# A nanobody against a HicB-like antitoxin

A leucine on one of the target's helices lay where two nanobody loops, CDR1 and CDR3, met. Beyond it, the site ran across a loop and onto strands bearing tryptophans and polar side chains. The target was a HicB-like antitoxin domain-containing protein from Candidatus Woesebacteria, and the binder was a 125-residue nanobody.

Target sequence: MIKKMLPVVVWKEGKWFVAKTLGFELASQGKTKDDAVKNLQEALDLLLEDEGVEIPHSIIPQNTEIKQIYA

Starting nanobody: EVQLLESGGGLVQPGGSLRLSCAASGRSISKFDIGWFRQAPGKGREFVATISSDGGSTYYGDSVKGRFTISRDNSKNTAYLQMNSLRAEDTAVYYCAASPAPVGGGDSQILYYYWGQGTQVTVSS

Structure prediction before any mutation:
């Protein structure tokens, strides 16, 4: 069975990098982008140890792209 | 699945104390960081305190520092918020929350995955 892959967005807030999954609502932080993503993966693994937690395929974004628009 | 249930709220006079409890069920929270947030009427949710999974690190919002103490007892699957020297501006619904990732000094509610239903604290003469 091929594992589901979730798109992740990483950005900086002050001294911290924040990583967040798209579709599934989970976030983490770290002192580097790599640490934030690593912490996010570990957090997801911990949640998925619970049989009641699952990620429905229907909420996983497809063909994700980062765009910019003016505020 | 983790379910969080806050208790210990109520009506108290200014200067008084309350102790809130956050009882977890469904699974152990020993690997989760635990936080408290509060929401006063007409305001956004405000960070109050967080405690690391092993209890070794605590962090507090500036408005409660020195008056509130967060703690946890992993053997009872419960976290606590001791609130001393209460003021009218502490009136709010208090929420317990759990994060599967280390939160550190982060005060953002997006870092927390599980949330309780809240318990009302009212500080009034």

No binding was measured here; every structure and every effect is a prediction. Residues are numbered sequentially along each chain, without an antibody numbering scheme. Each round introduced mutations into the template, meaning the best nanobody up to that point, and compared the variant with it.

## CDR3 on the hydrophobic surface

Round 1 tested P100W in CDR3, and with it in place the binder was predicted to bind far worse. The proline had rested against target L26 and the helical residues A43 and L47. The tryptophan variant could not be placed reliably on the target. A small, rigid proline probably suited this spot better than a bulky indole, and the template kept it.

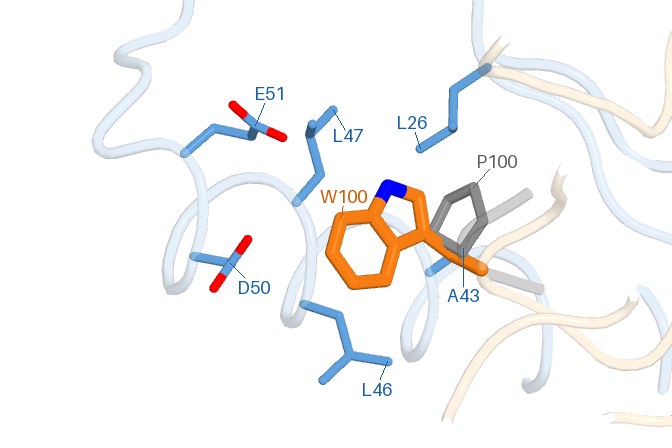
P100W near target L26, A43, L46 and L47, with the old side chain gray, the new one orange and the target's residues blue. Only one of the repeated predictions is pictured each time, with dashes for its possible hydrogen bonds; the description keeps to bonds found in a majority of the models.

In round 2, the binder bearing I110V was predicted to hold the target less well than the template. This CDR3 isoleucine had lain against W11 and A27 on the target's strands. Valine is similarly branched but a carbon shorter, so it may have fallen short of that surface. The variant gave no dependable model in which to check this, and I110 stayed.

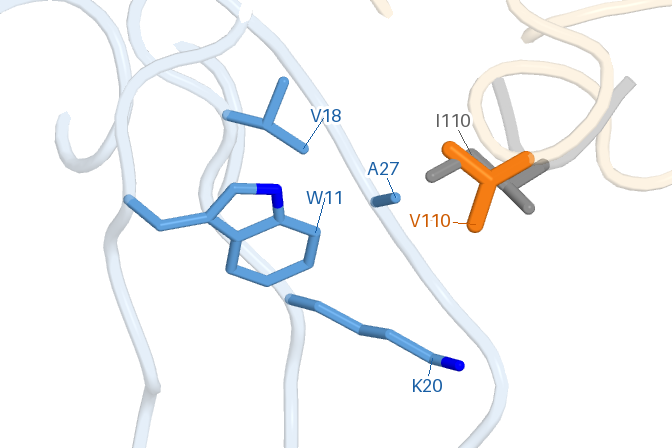
I110V beside target W11, V18, K20 and A27.

Against the template, the Y113S variant of round 3 lost heavily on predicted affinity. The CDR3 tyrosine had covered target F24, L26 and L47, a hydrophobic patch joining loop to helix. With serine, the binder's position became uncertain. A small polar side chain presumably left too much of the patch uncovered, and the mutation was dropped.

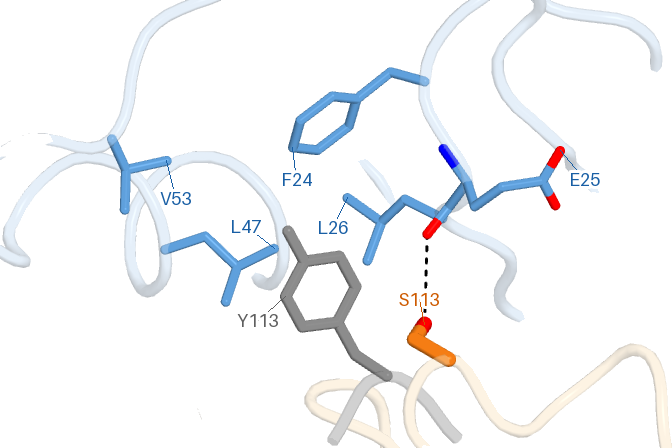
Y113S beside target F24, E25, L26, L47 and V53.

## The middle of CDR3 and the helix flank

With G106S in place in round 4, the binder was expected to bind better. Glycine and serine alike only grazed target Q29, but binder L111 gained a contact with target A27. Serine allows fewer backbone conformations than glycine, so it may have settled CDR3 against the strand; its own contacts did not explain the gain. G106S entered the template.

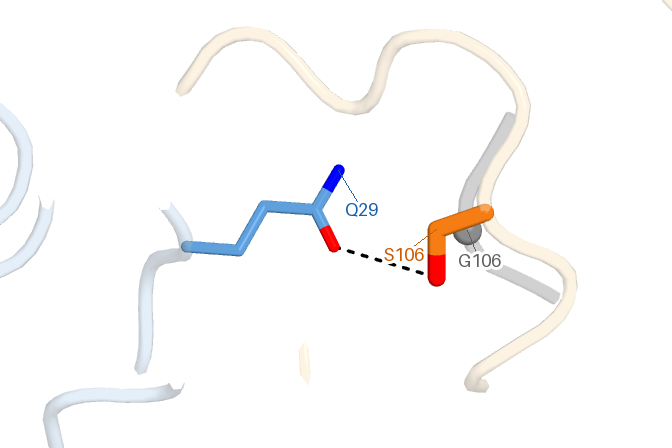
G106S next to target Q29.

In round 5, the binder bearing F32W in CDR1 and Y113F in CDR3 had a weaker predicted grip than the template. Both new rings kept their predecessors' partners: target L46 and L47 for position 32, and target F24, E25, L26 and L47 for position 113. However, binder R27 lost its packing on target L46 and its salt bridge to E49, while binder P100 lost target L47. The pair seemed to disturb its neighbors, though neither mutation could be blamed individually. Both were discarded.

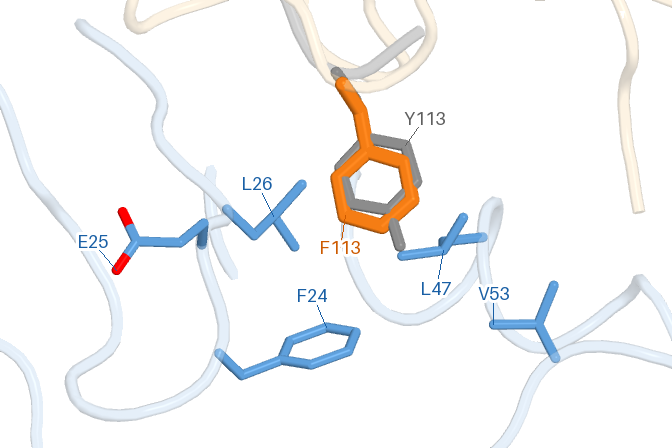
Y113F among target F24, E25, L26, L47 and V53.

Round 6 introduced R27I in CDR1, and the variant lost to the template on computed affinity. Arginine had lain along target L46 and D50, hydrogen-bonded to the L46 backbone and formed a salt bridge with E49. Isoleucine only packed against target E51, and the backbone hydrogen bond from binder E1 to target D50 disappeared.

New contacts arose, including a salt bridge from binder K31 to target D50 and packing of binder F32 and I110 on target E51 and K20, respectively. These apparently could not replace a long, positive side chain at the acidic end of the helix, so R27 remained.

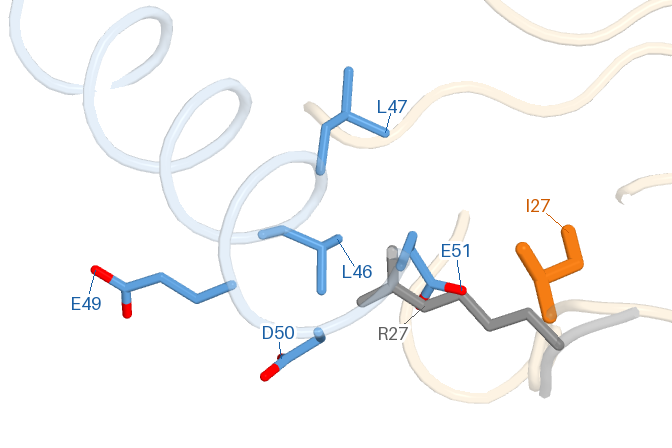
R27I near target L46, L47, E49, D50 and E51.

With R27F and Y113R together in round 7, predicted binding was weaker. F27 merely brushed target E51 and made none of the arginine's bonds. R113 still reached target F24 and L47 and hydrogen-bonded to the E25 backbone, but no longer covered L26. Binder F32 and I110 again picked up target E51 and K20, while binder E1 lost target D50 and binder Y114 lost target L47. Either mutation could have contributed to the decline, and neither was kept.

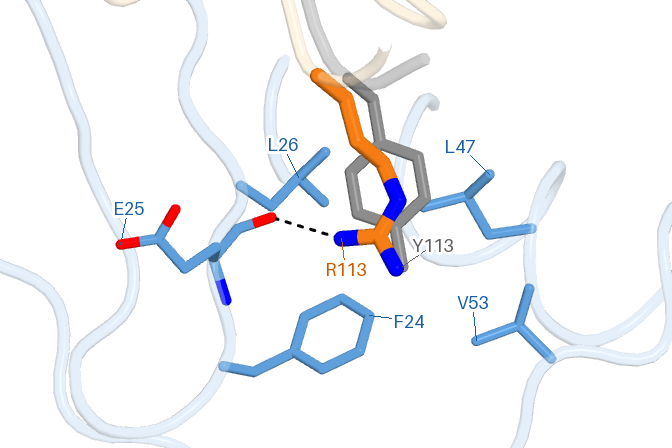
Y113R beside target F24, E25, L26, L47 and V53.

The binder bearing P100M and Y113H, in round 8, was predicted to bind far less tightly than the template. The original residues had both touched target L26 and L47, and without them no trustworthy arrangement of the complex emerged. Methionine is longer and more flexible than proline, and histidine is smaller and more polar than tyrosine. Their effects could not be separated, and the template stood.

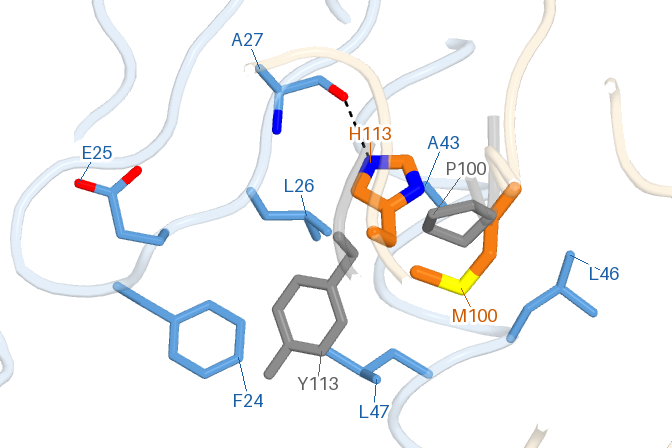
P100M and Y113H near target F24, L26, A43, L46 and L47.

Against the template, the R27M variant of round 9 lost on predicted affinity. Methionine offered much of arginine's length, yet it only skimmed target E51, and the bond from binder E1 to target D50 vanished again. Together with the isoleucine and phenylalanine variants, this suggested that position 27 needed arginine's charged, hydrogen-bonding tip. The template retained R27.

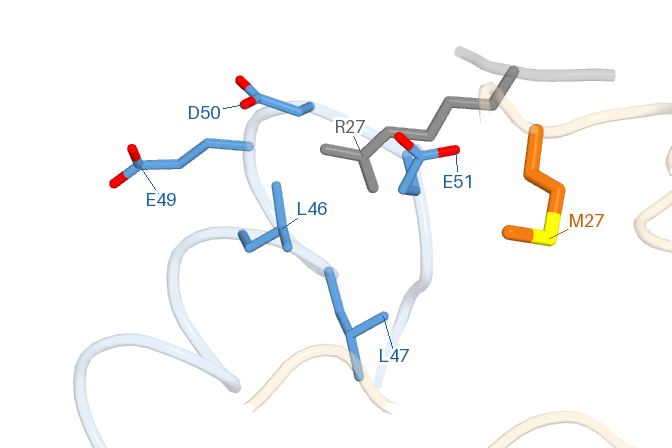
R27M near target L46, L47, E49, D50 and E51.

## The polar rim and the central contacts

Round 10 combined G105D and S108N in CDR3, and with both in place the binder was expected to bind better. G105 had made no lasting contact, whereas aspartate formed a salt bridge with target K15 and a hydrogen bond with W16. S108 had scarcely reached target E13, whereas the longer asparagine hydrogen-bonded to it. Each supplied a complementary partner for a charged residue on the rim, although this round could not divide the credit. Both joined the template.

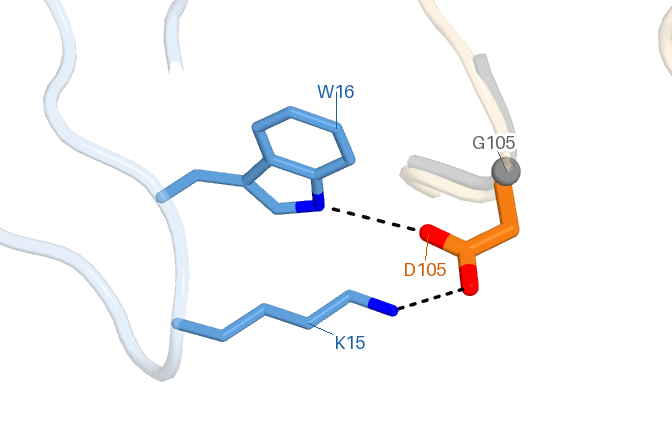
G105D beside target K15 and W16.

In round 11, the binder bearing P100F was predicted to adhere far more weakly than the template. Phenylalanine touched the same target residues as proline had in this template: L26, A43, L46 and L47. However, binder F32 lost target L46 and L47, and binder Y113 lost target F24. A new salt bridge from binder R27 to target D50 did not compensate. The larger ring probably crowded its neighbors off the surface, consistent with the earlier bulky replacements here, and P100 was kept.

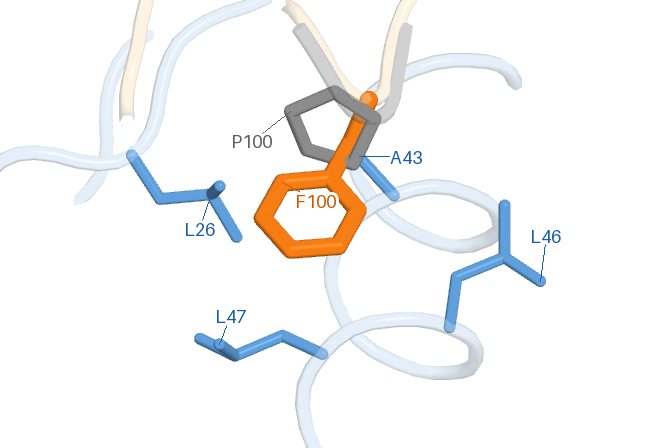
P100F against target L26, A43, L46 and L47.

Round 12 paired K31Q in CDR1 with V103Q in CDR3, and the variant lost by a wide margin on computed affinity. Q31 lay against target L46 as lysine had, and Q103 preserved valine's backbone hydrogen bond to target Q29. The contacts therefore did not explain the drop. Removing a positive charge near the acidic helix end or altering the shape of CDR3 might have mattered, but both mutations were set aside without being tested singly.

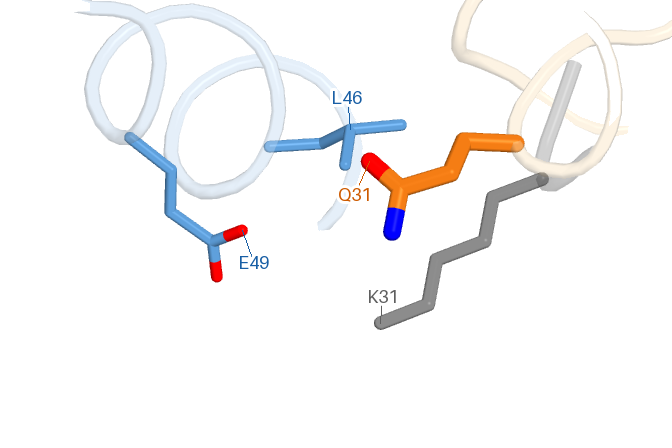
K31Q near target L46 and E49.

With the reversions S106G and N108S in place in round 13, the modelled binding weakened. In the template, S106 by now hydrogen-bonded to target Q29, and N108 to target E13. Glycine only grazed target W16 and Q29, while serine held no stable contact. Binder I110 and L111 also came away from target A27. The polar pair thus appeared to help seat the nearby hydrophobic residues, and S106 and N108 both stayed.

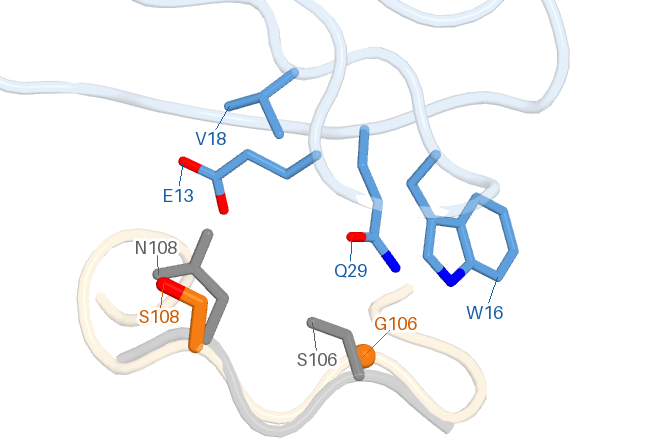
S106G and N108S near target E13, W16, V18 and Q29.

The binder bearing D105V, in round 14, was predicted to bind less firmly than the template. Valine could make neither the salt bridge to target K15 nor the hydrogen bond to W16, which it touched only lightly. This single mutation supported a role for the aspartate's carboxylate in its own right, and D105 was retained.

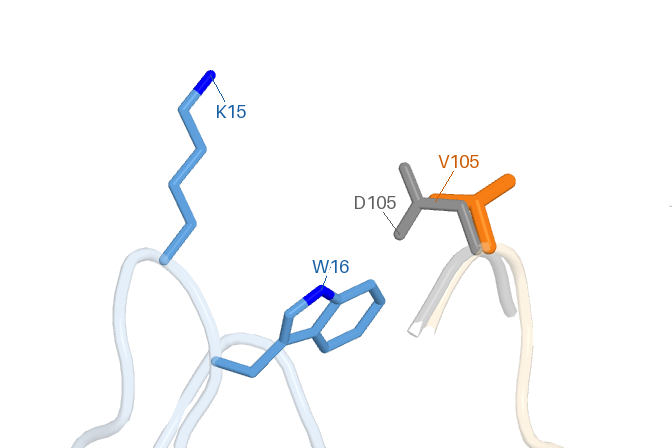
D105V beside target K15 and W16.

## The base and tip of CDR3

Against the template, the Y113E variant of round 15 lost on predicted affinity. Tyrosine had spanned target F24 and L47, but glutamate reached only L47. A negative charge was probably a poor substitute for an aromatic ring on this hydrophobic patch, so Y113 remained.

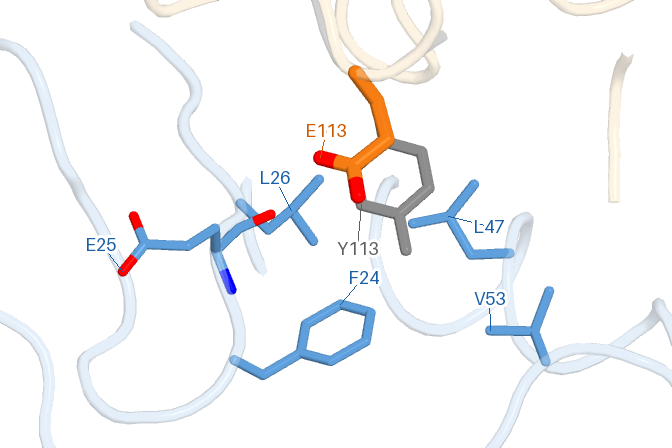
Y113E near target F24, E25, L26, L47 and V53.

With Y113F and Y114G in place in round 16, the binder was expected to bind far worse. F113 kept target L47 but lost F24, and G114 gave up the contact that its tyrosine had made with L47. Binder R27 gained a hydrogen bond to the target L47 backbone. Thinner hydrophobic coverage was a likely cause, though the share of each mutation was unknown. Neither was carried forward.

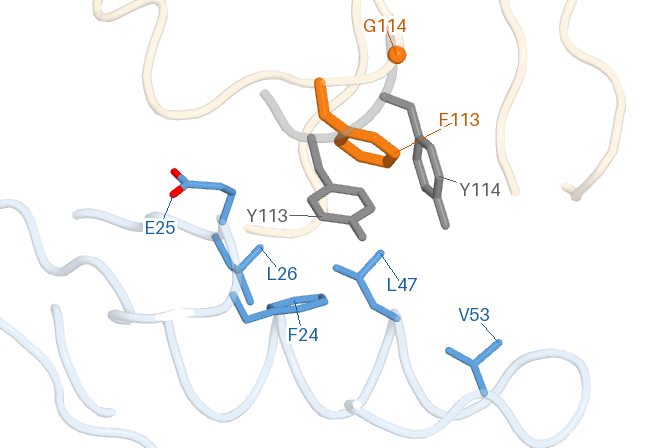
Y113F and Y114G near target F24, E25, L26, L47 and V53.

In round 17, the binder bearing G104F was predicted to hold the target better than the template. Glycine had hardly touched target Q29. Phenylalanine lay against both W16 and Q29, and its backbone hydrogen-bonded to Q29. Meanwhile, binder V103 lost its own backbone bond to target Q29, and binder D105 lost its hydrogen bond to target W16. Covering the tryptophan with an aromatic ring apparently outweighed those losses, and G104F entered the template.

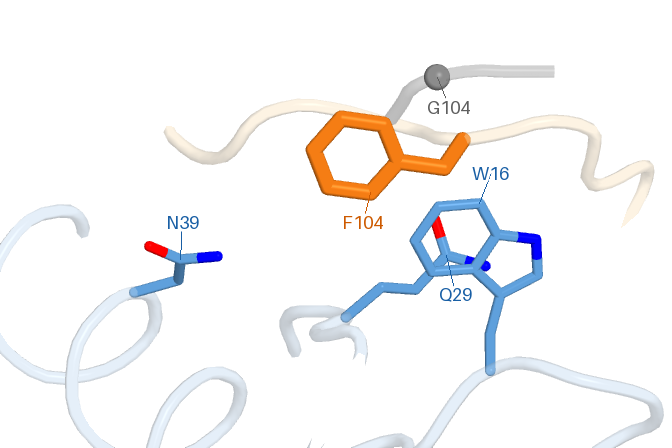
G104F beside target W16, Q29 and N39.

Round 18 tested Y114M, and the variant lost to the template on computed affinity. Tyrosine had rested on target L47, whereas methionine, like glycine before it, found no lasting contact. Hydrophobic character alone seemed insufficient, perhaps because a broad, rigid ring was needed to meet the leucine. Y114 stayed.

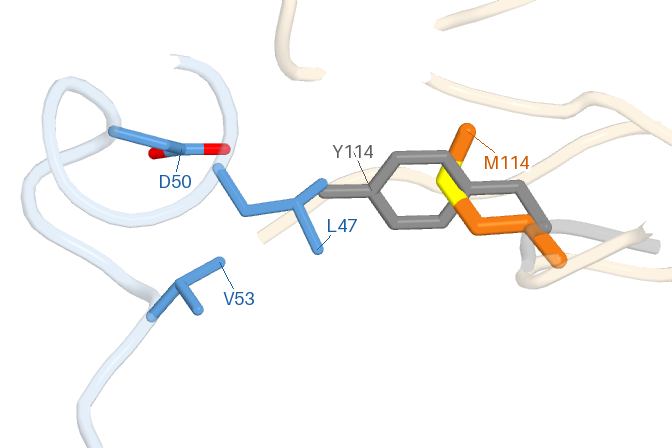
Y114M near target L47, D50 and V53.

## The whole interface

The best design was the template from round 17, carrying G104F, G105D, G106S and S108N. It was predicted to bind far better than the starting nanobody, and its interface was modelled with confidence.

Final nanobody: EVQLLESGGGLVQPGGSLRLSCAASGRSISKFDIGWFRQAPGKGREFVATISSDGGSTYYGDSVKGRFTISRDNSKNTAYLQMNSLRAEDTAVYYCAASPAPVFDSDNQILYYYWGQGTQVTVSS

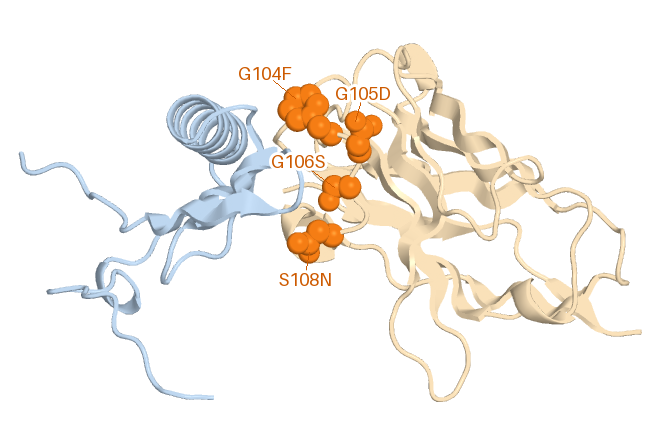
The whole final complex, with the target pale blue, the binder pale orange and the side chains that differ from the start shown as orange spheres.

The predictions favored preserving the hydrophobic center around target L47. That meant a compact binder P100 against target L26, A43 and L47, with binder Y113 reaching target F24 and L47 and binder Y114 also resting on L47. Binder K31 and F32 covered target L46, though neither was varied alone. At the acidic helix end, the models preferred binder R27, which bonded to target E49 and the L46 backbone.

On the strands, they favored binder I110 against target W11 and A27, with binder L111 alongside and an aromatic binder F104 over target W16 and Q29. The polar residues D105, S106 and N108 suited the binder's side of the rim near target K15, Q29 and E13, although only N108 stood among the final model's main contacts.

The predictions argued against bulk at binder position 100, hydrophobic replacements for R27 or D105, shortening I110, and giving up either tyrosine at 113 or 114. Every predicted gain came from replacing glycine or serine in the middle of CDR3, where the starting binder had made little contact.